Designing a minibinder for GemA

The binder covers a largely helical surface of the GemA protein from Rhodocyclales, where arginines lie among hydrophobic, polar and acidic side chains. All structures and binding outcomes here come from computation, and none has been measured.

Target sequence: MAAHAPESVRIAARRRAIFAACRAAGIDDAMRRDIVRRVADRTSLTECSLVELGAVLNYLNQTQQGYAGRRRVTPAKDRAPLLGKIDALLAELHRVTGEPHTLKYADAIARRNGWAENIDFADATALHKIIGALNRTLQYKIAGD

Starting binder, 81 residues: SEFEKLFEELKDAFKEALRKAYEEHGGNLSDVKAQILGSKAAKEMIELAKEYGKDTDDVAEEALEFIDRQIAIIKEEFKNR

In silico complex, binder last:
């Protein structure tokens, strides 16, 4: 779209691009809404300004690229069990250590190891690696140090 | 439902407006002009969704897909004239 296009045309184009990016990345409606709230502080794409839509699109494009060259589309149905396992491991770490372990802990593991920028954009391979790291940490804590 | 009836009416209005614009331009409507019509229609559909308490993101996605499909159809139709 030419840069001089009316604002309404640019808004529609950015919404279209965001929906396409979500489909390509396997981001479902709930995850998209979480991203929009996090990036733009809005409840939906239809409430976003042109600038806010640009920020959401930039976030999606940035997080889809290269964590050590590993970017793959992972359908939401295939992600859900892996995310569920991560949640279970974090809950078990909380139980064993007495300290809360939130998704921020898993995000840090992913980032520190170069597997993903955060859980939201980890592909299946990255999620499996994060699960492995959490499981190893849990076994270490169970063993008493 | 009343929403579904009105939504179909907006779809029909867009198809008619798009065809009329193509005919008025001798079958050679620019992409920008087609997108202006499309963005107006999408805005109307989103506003309808808001009025009836529908998920506006779902409606926006459906609206944009419908608009893109209709533009592709009419482009192909006039290409074969």
């Amino acid at each position: 779209m030419a840069a001089h296009a009316p604002e309404s045309v640019r808004i529609a184009a950015r919404r279209r691009a965001i929906f396409a990016a979500c489909r390509a990345a396997g981001i479902d409606d709930a995850m998209r809404r979480d991203i929009v709230r996090r990036v733009a502080d809005r409840t939906s794409l239809t409430e976003c300004s042109l600038v806010e839509l640009g920020a959401v699109l930039n976030y999606l494009n940035q997080t889809q690229q290269g964590y050590a060259g590993r970017r793959r589309v992972t359908p939401a149905k295939d992600r859900a069990p892996l995310l569920g396992k991560i949640d279970a491991l974090l809950a078990e770490l909380h139980r064993v250590t007495g300290e809360p372990h939130t998704l921020k802990y898993a995000d840090a593991i992913a980032r520190r190891n170069g597997w993903a920028e955060n859980i939201d954009f980890a592909d299946a391979t990255a999620l499996h690696k994060i699960i492995g790291a959490l499981n190893r940490t849990l076994q270490y804590k169970i063993a008493g140090d | 439902s009343e929403f579904e009836k009105l939504f179909e009416e907006l779809k029909d209005a867009f198809k008619e407006a798009l065809r009329k614009a193509y005919e008025e331009h001798g079958g050679n409507l620019s992409d920008v002009k087609a997108q202006i019509l499309g963005s107006k229609a999408a805005k109307e559909m989103i506003e309808l969704a808001k009025e009836y308490g529908k998920d506006t993101d779902d409606v926006a996605e459906e609206a944009l897909e419908f608009i893109d499909r209709q533009i592709a159809i009419i482009k192909e139709e006039f290409k074969n004239r």

The binder meets the target through its second and third helices and the loop between them. Every mutation is in the binder, and each variant is built on and compared with the best design so far.

A60W changes a third-helix alanine that rests against target F19. What is its expected effect on binding?

Prediction: Much weaker binding, with no reliable placement of the binder. Tryptophan is probably too bulky for this space.

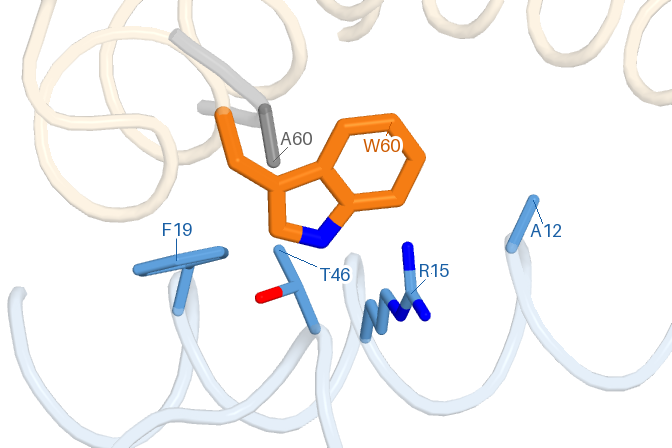
A60W near target A12, R15, F19 and T46, with the old side chain gray, the new one orange and target residues blue. Only one of the repeated predictions is pictured each time, with dashes for its possible hydrogen bonds; some don't hold up in repeat predictions, and the text doesn't count them.

A63S changes a third-helix alanine with no lasting target contact. Does it strengthen or weaken the complex?

Prediction: It strengthens the complex and is carried forward. The serine makes no lasting contact either, so the interface does not explain the gain.

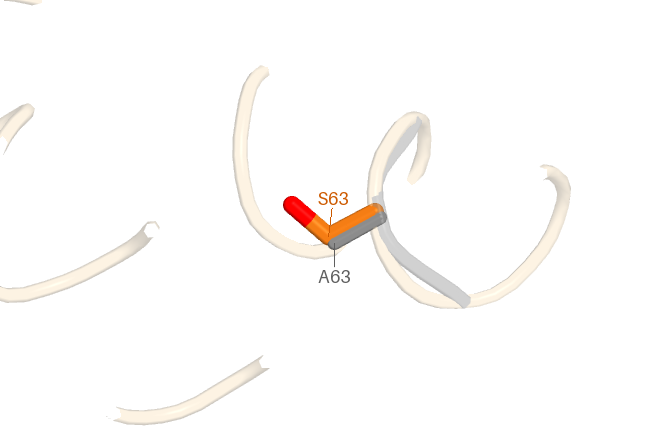
A63S, with no target residue close enough to draw.

D57G and D68Y remove third-helix charges. D57 pairs with target R32 and R33, nestles against S44 and L45, and hydrogen-bonds to the backbone of L45 and T46. D68 pairs with target R16. Is this change favorable for binding?

Prediction: No, highly unfavorable, and the binder's position becomes uncertain. Losing charge partners for the arginines is a plausible cause, though either mutation could be responsible.

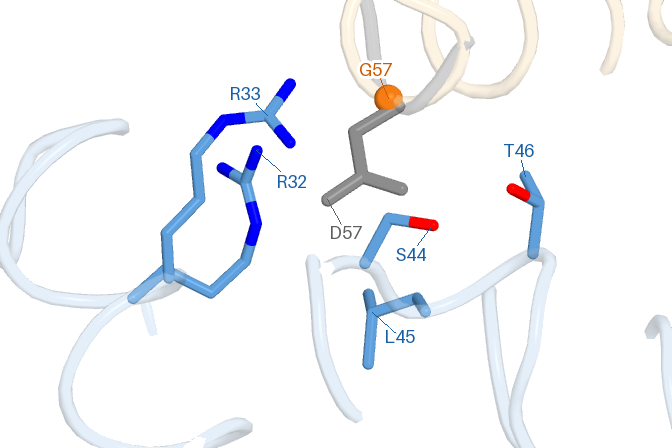
D57G overlaid on the earlier design's pose, near target R32, R33, S44, L45 and T46.

Q35L replaces a second-helix glutamine that touches target V9 and hydrogen-bonds to R16. How should binding respond?

Prediction: Binding falls sharply. Leucine still touches V9, but the bond to R16 disappears, as does the one from binder S39 to target S8. Engaging R16 from this position seems to matter.

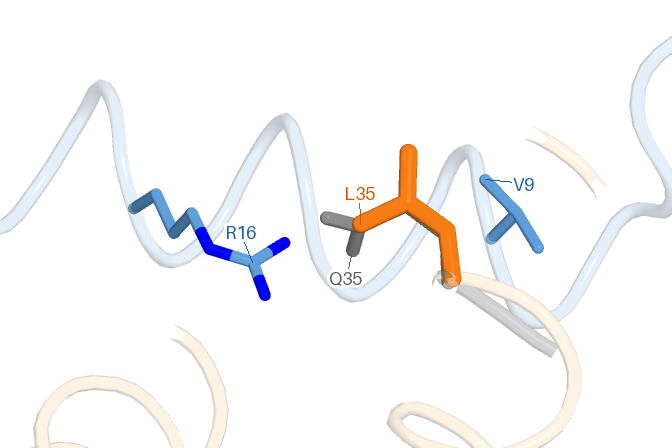
Q35L near target V9 and R16.

I46K puts a charge on the second helix, where isoleucine lies against target T46. Is the complex stronger or weaker?

Prediction: Far weaker, with no dependable docking. Lysine probably suits this nonpolar contact poorly, and nearby target R15 may repel it.

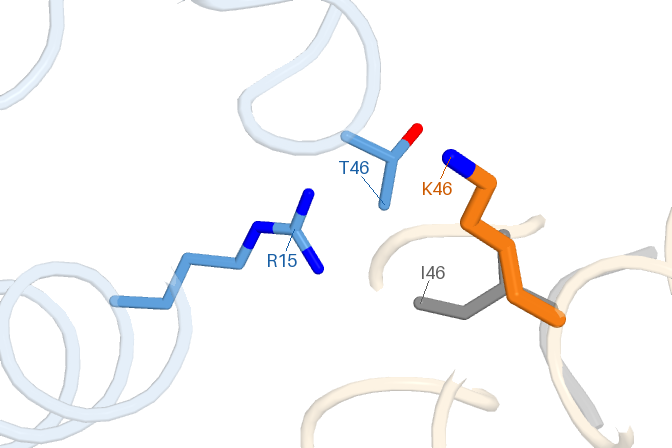
I46K near target R15 and T46.

S39F, I46L and L64G come together. Second-helix S39 hydrogen-bonds to target S8 and touches V9, I46 meets target T46, and third-helix L64 covers target R16 and F19. Do they favor binding?

Prediction: No, they are very unfavorable, leaving the binding geometry unresolved. Phenylalanine may crowd its site, while glycine removes packing and can loosen a helix, but their effects cannot be separated.

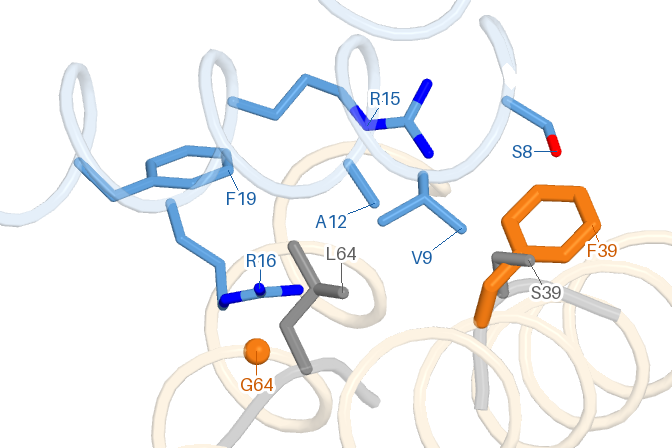
S39F and L64G near target S8, V9, A12, R15, R16 and F19.

The next variant combines I36L, S39A and I73E. Second-helix I36 touches target P6, S39 contacts target S8 and V9, and third-helix I73 has no regular partner. What effect is expected?

Prediction: Binding diminishes. L36 adds target V9, and A39 keeps its packing without the hydrogen bond. Binder Q35 also loses its bond to target R16, which may contribute, although no mutation can be singled out.

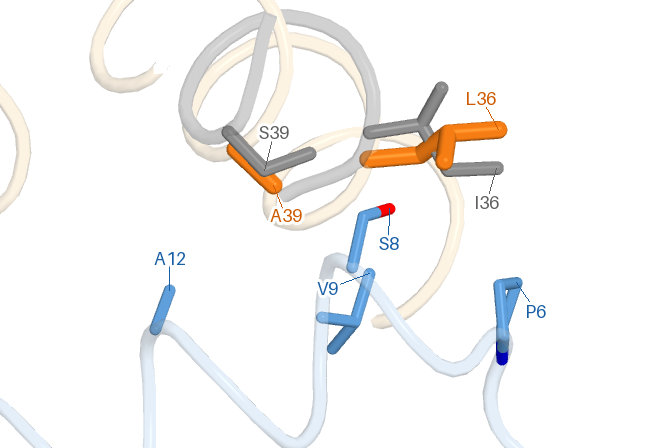
S39A and I36L near target P6, S8, V9 and A12.

I46L is paired with E61L. I46 meets target T46, while third-helix E61 touches target F19, forms a salt bridge with R23 and sits near the like-charged D29. Does the pair strengthen or weaken the complex?

Prediction: It weakens the complex. Both leucines keep the packing, but the salt bridge goes, and binder D57 loses some of its hold on target L45 and T46. These losses may outweigh any relief from repulsion.

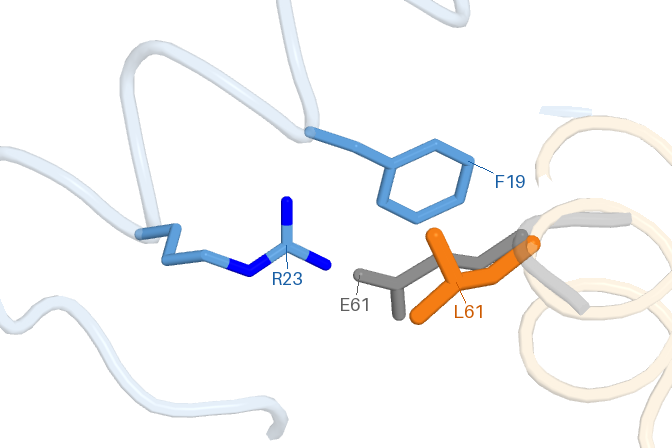
E61L near target F19 and R23.

S39N enlarges the serine that hydrogen-bonds to target S8 and touches V9. Is it favorable?

Prediction: No, strongly unfavorable, and no convincing complex forms. Asparagine can also hydrogen-bond, so its size is the likelier problem.

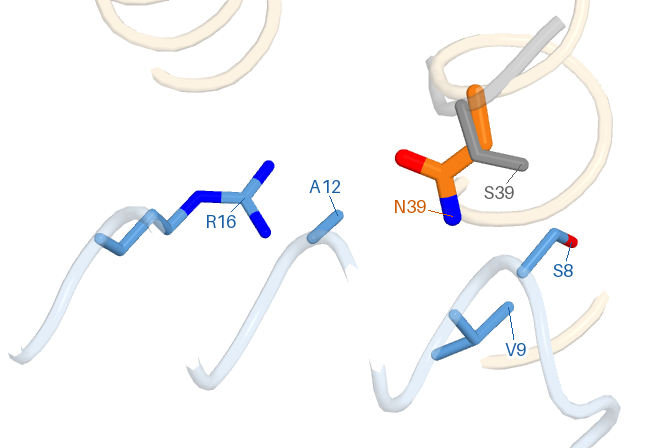
S39N near target S8, V9, A12 and R16.

D55E lengthens a loop aspartate paired with target R33, and D68N neutralizes the one paired with target R16. What should happen to binding?

Prediction: It drops steeply. E55 only grazes target R32 and R33, while N68 touches R16 without a salt bridge. Binder Q35 loses its bond to R16 too. New packing by binder D57 on target F19 and L64 on target A12 apparently cannot compensate.

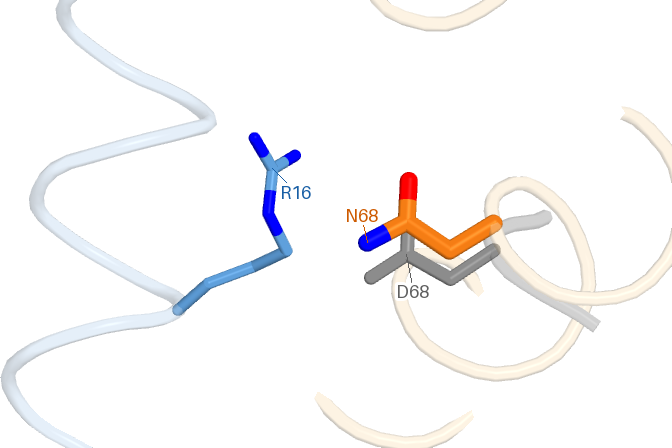
D68N near target R16.

L6E changes a first-helix residue with no lasting target contact, and A60L enlarges the alanine against target F19. Do they strengthen or weaken the complex?

Prediction: They strengthen it, and both are kept. L60 reaches target R15, F19 and T46, plausibly filling space that alanine leaves empty and tryptophan overfills. Binder T56 and D57 gain hydrogen bonds to target S44, D57 loses its bond to T46, and binder S39 now bonds to the backbone of target S8. E6 makes no lasting contact but could still contribute.

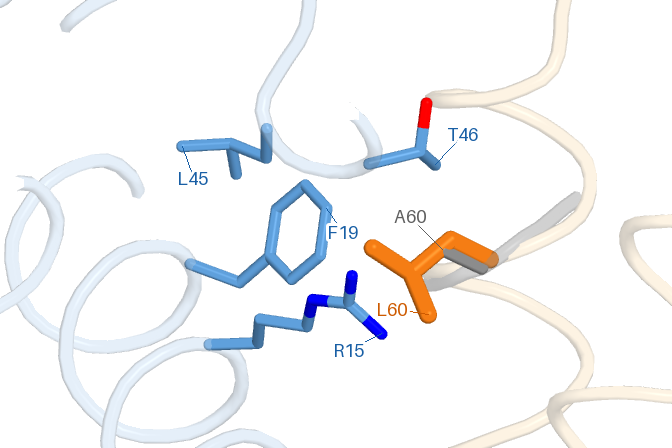
A60L near target R15, F19, L45 and T46.

K33E reverses a second-helix charge that has no steady target partner. Is that favorable for binding?

Prediction: No, markedly unfavorable. The glutamate has no steady partner either, so the contacts leave this loss unexplained.

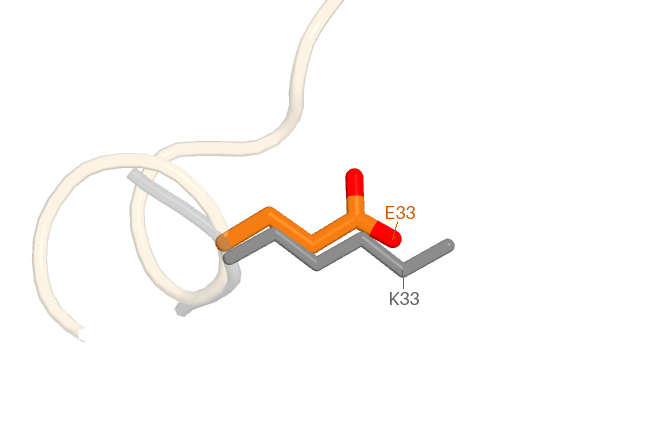
K33E, with no target residue close enough to draw.

D55E, D58Y and E61W alter the acidic loop and third helix. D55 pairs with target R33, D58 lies near target D29, and E61, also near D29, contacts target F19 and R23. What is the expected effect?

Prediction: Binding is greatly diminished, with no trustworthy arrangement. Added aromatic bulk and lost arginine pairing are both possible causes.

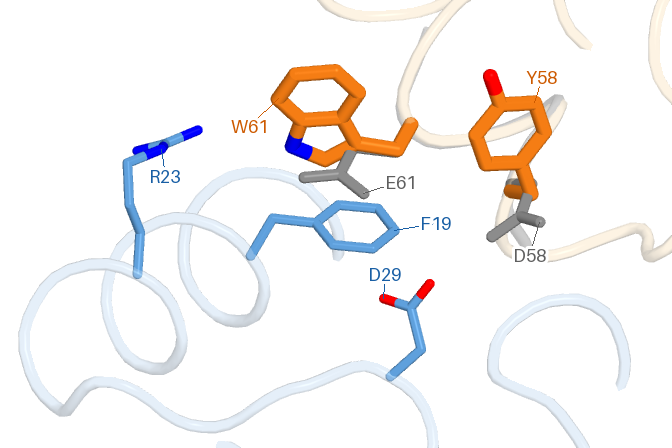
E61W and D58Y near target F19, R23 and D29.

D12N in the first helix and A42V in the second change residues without regular target contacts. Is the resulting complex stronger or weaker?

Prediction: Stronger, so both are carried forward. Neither new residue settles against the target, which suggests an indirect effect.

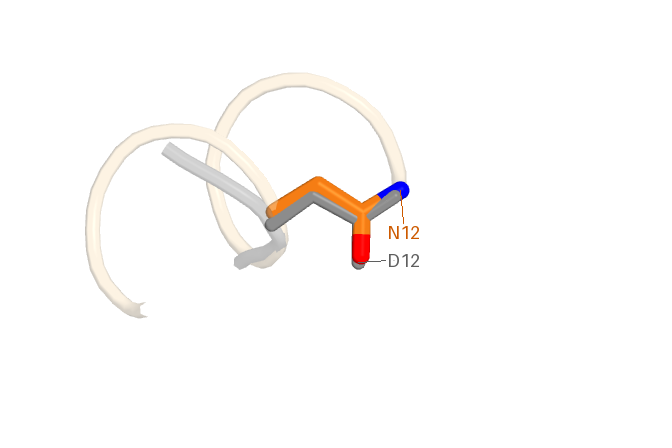
D12N, with no target residue close enough to draw.

I36L alone reshapes the side chain touching target P6. Does it favor binding?

Prediction: It is roughly neutral and is not adopted. Leucine adds target V9, while binder D57 loses packing against target R32, perhaps an even trade.

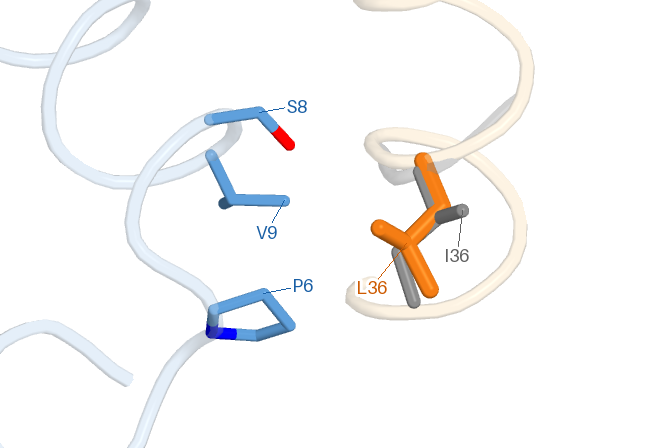
I36L near target P6, S8 and V9.

Q35W joins I36L and S39A along the second helix. Q35 contacts target V9 and R16, I36 touches target P6, and S39 hydrogen-bonds to the backbone of target S8. How should binding change?

Prediction: Binding is enhanced, and all three are kept. W35 spans target V9, A12 and R16, L36 covers target P6 and V9, and A39 rests on target S8. Binder D58 gains a salt bridge to target R33, while D57 and D68 lose packing but keep their salt bridges. Unlike leucine at 35, tryptophan reaches R16, so broad packing may replace glutamine's hydrogen bond, though it is not tested alone.

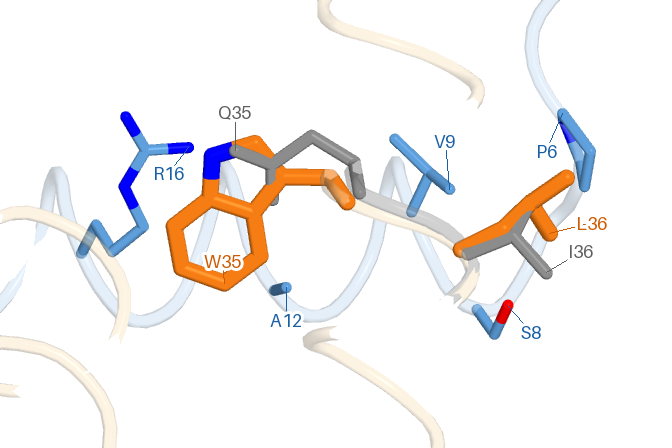
Q35W and I36L near target P6, S8, V9, A12 and R16.

T56N replaces a third-helix threonine that hydrogen-bonds to target S44 and T46 and leans on T46. Does it strengthen or weaken the complex?

Prediction: It weakens the complex severely, and the binder finds no clear position. Asparagine probably cannot reproduce threonine's compact pairing of a hydroxyl and a methyl group.

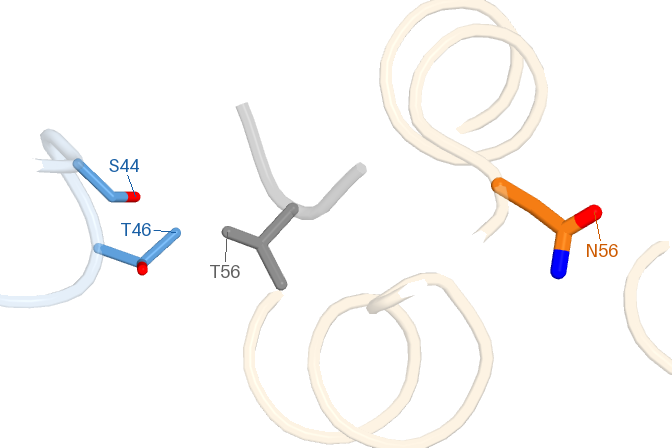
T56N overlaid on the earlier design's pose, near target S44 and T46.

K50H, D57E and L64I come together. Second-helix K50 pairs with target E47, D57 binds target R32, R33, S44 and L45, and L64 covers target R15, R16 and F19. Is the combination favorable?

Prediction: No, deeply unfavorable. H50 loses E47, and E57 keeps most contacts but loses the R33 salt bridge, while I64 retains its partners. Binder W35 slips off target V9, and T56 loses its S44 bond and T46 packing. The missing salt bridges and shifted fit may share responsibility.

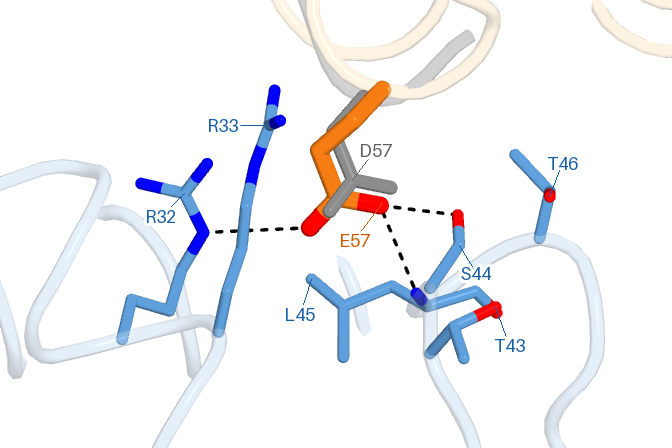
D57E near target R32, R33, T43, S44, L45 and T46.

The best design overall carries L6E, D12N, Q35W, I36L, S39A, A42V, A60L and A63S. It has a confidently modelled interface and is predicted to bind far better than the starting binder.

Final sequence: SEFEKEFEELKNAFKEALRKAYEEHGGNLSDVKAWLLGAKAVKEMIELAKEYGKDTDDVLEESLEFIDRQIAIIKEEFKNR

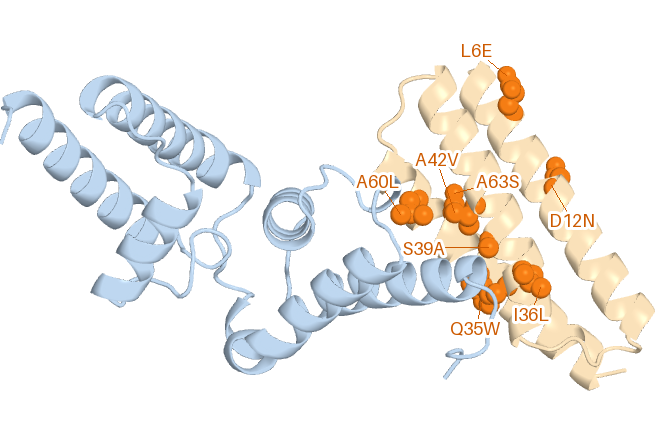
The final complex, with the target pale blue, the binder pale orange and side chains that differ from the start as orange spheres.

For this target, the predictions favor fitted hydrophobic packing beside well-placed charges. Binder leucines at 60 and 64 cover target R15 and F19, tryptophan at 35 spans target V9, A12 and R16, and isoleucine at 46 meets target T46. Position 36 accepts leucine or isoleucine, while 39 does best with a small serine or alanine.

The favored polar arrangement keeps binder D55, D57 and D58 near target R32 and R33, with T56 and D57 bonding to the target's S44–T46 stretch. Binder E61 and E65 pair with target R23, D68 with target R16, and K50 with target E47.

The predictions argue against tryptophan at 60, leucine at 35, larger residues at 39, lysine at 46, asparagine at 56 and glutamate at 33. Removing or lengthening the interface's acidic side chains also fares poorly, although that evidence comes entirely from combined mutations.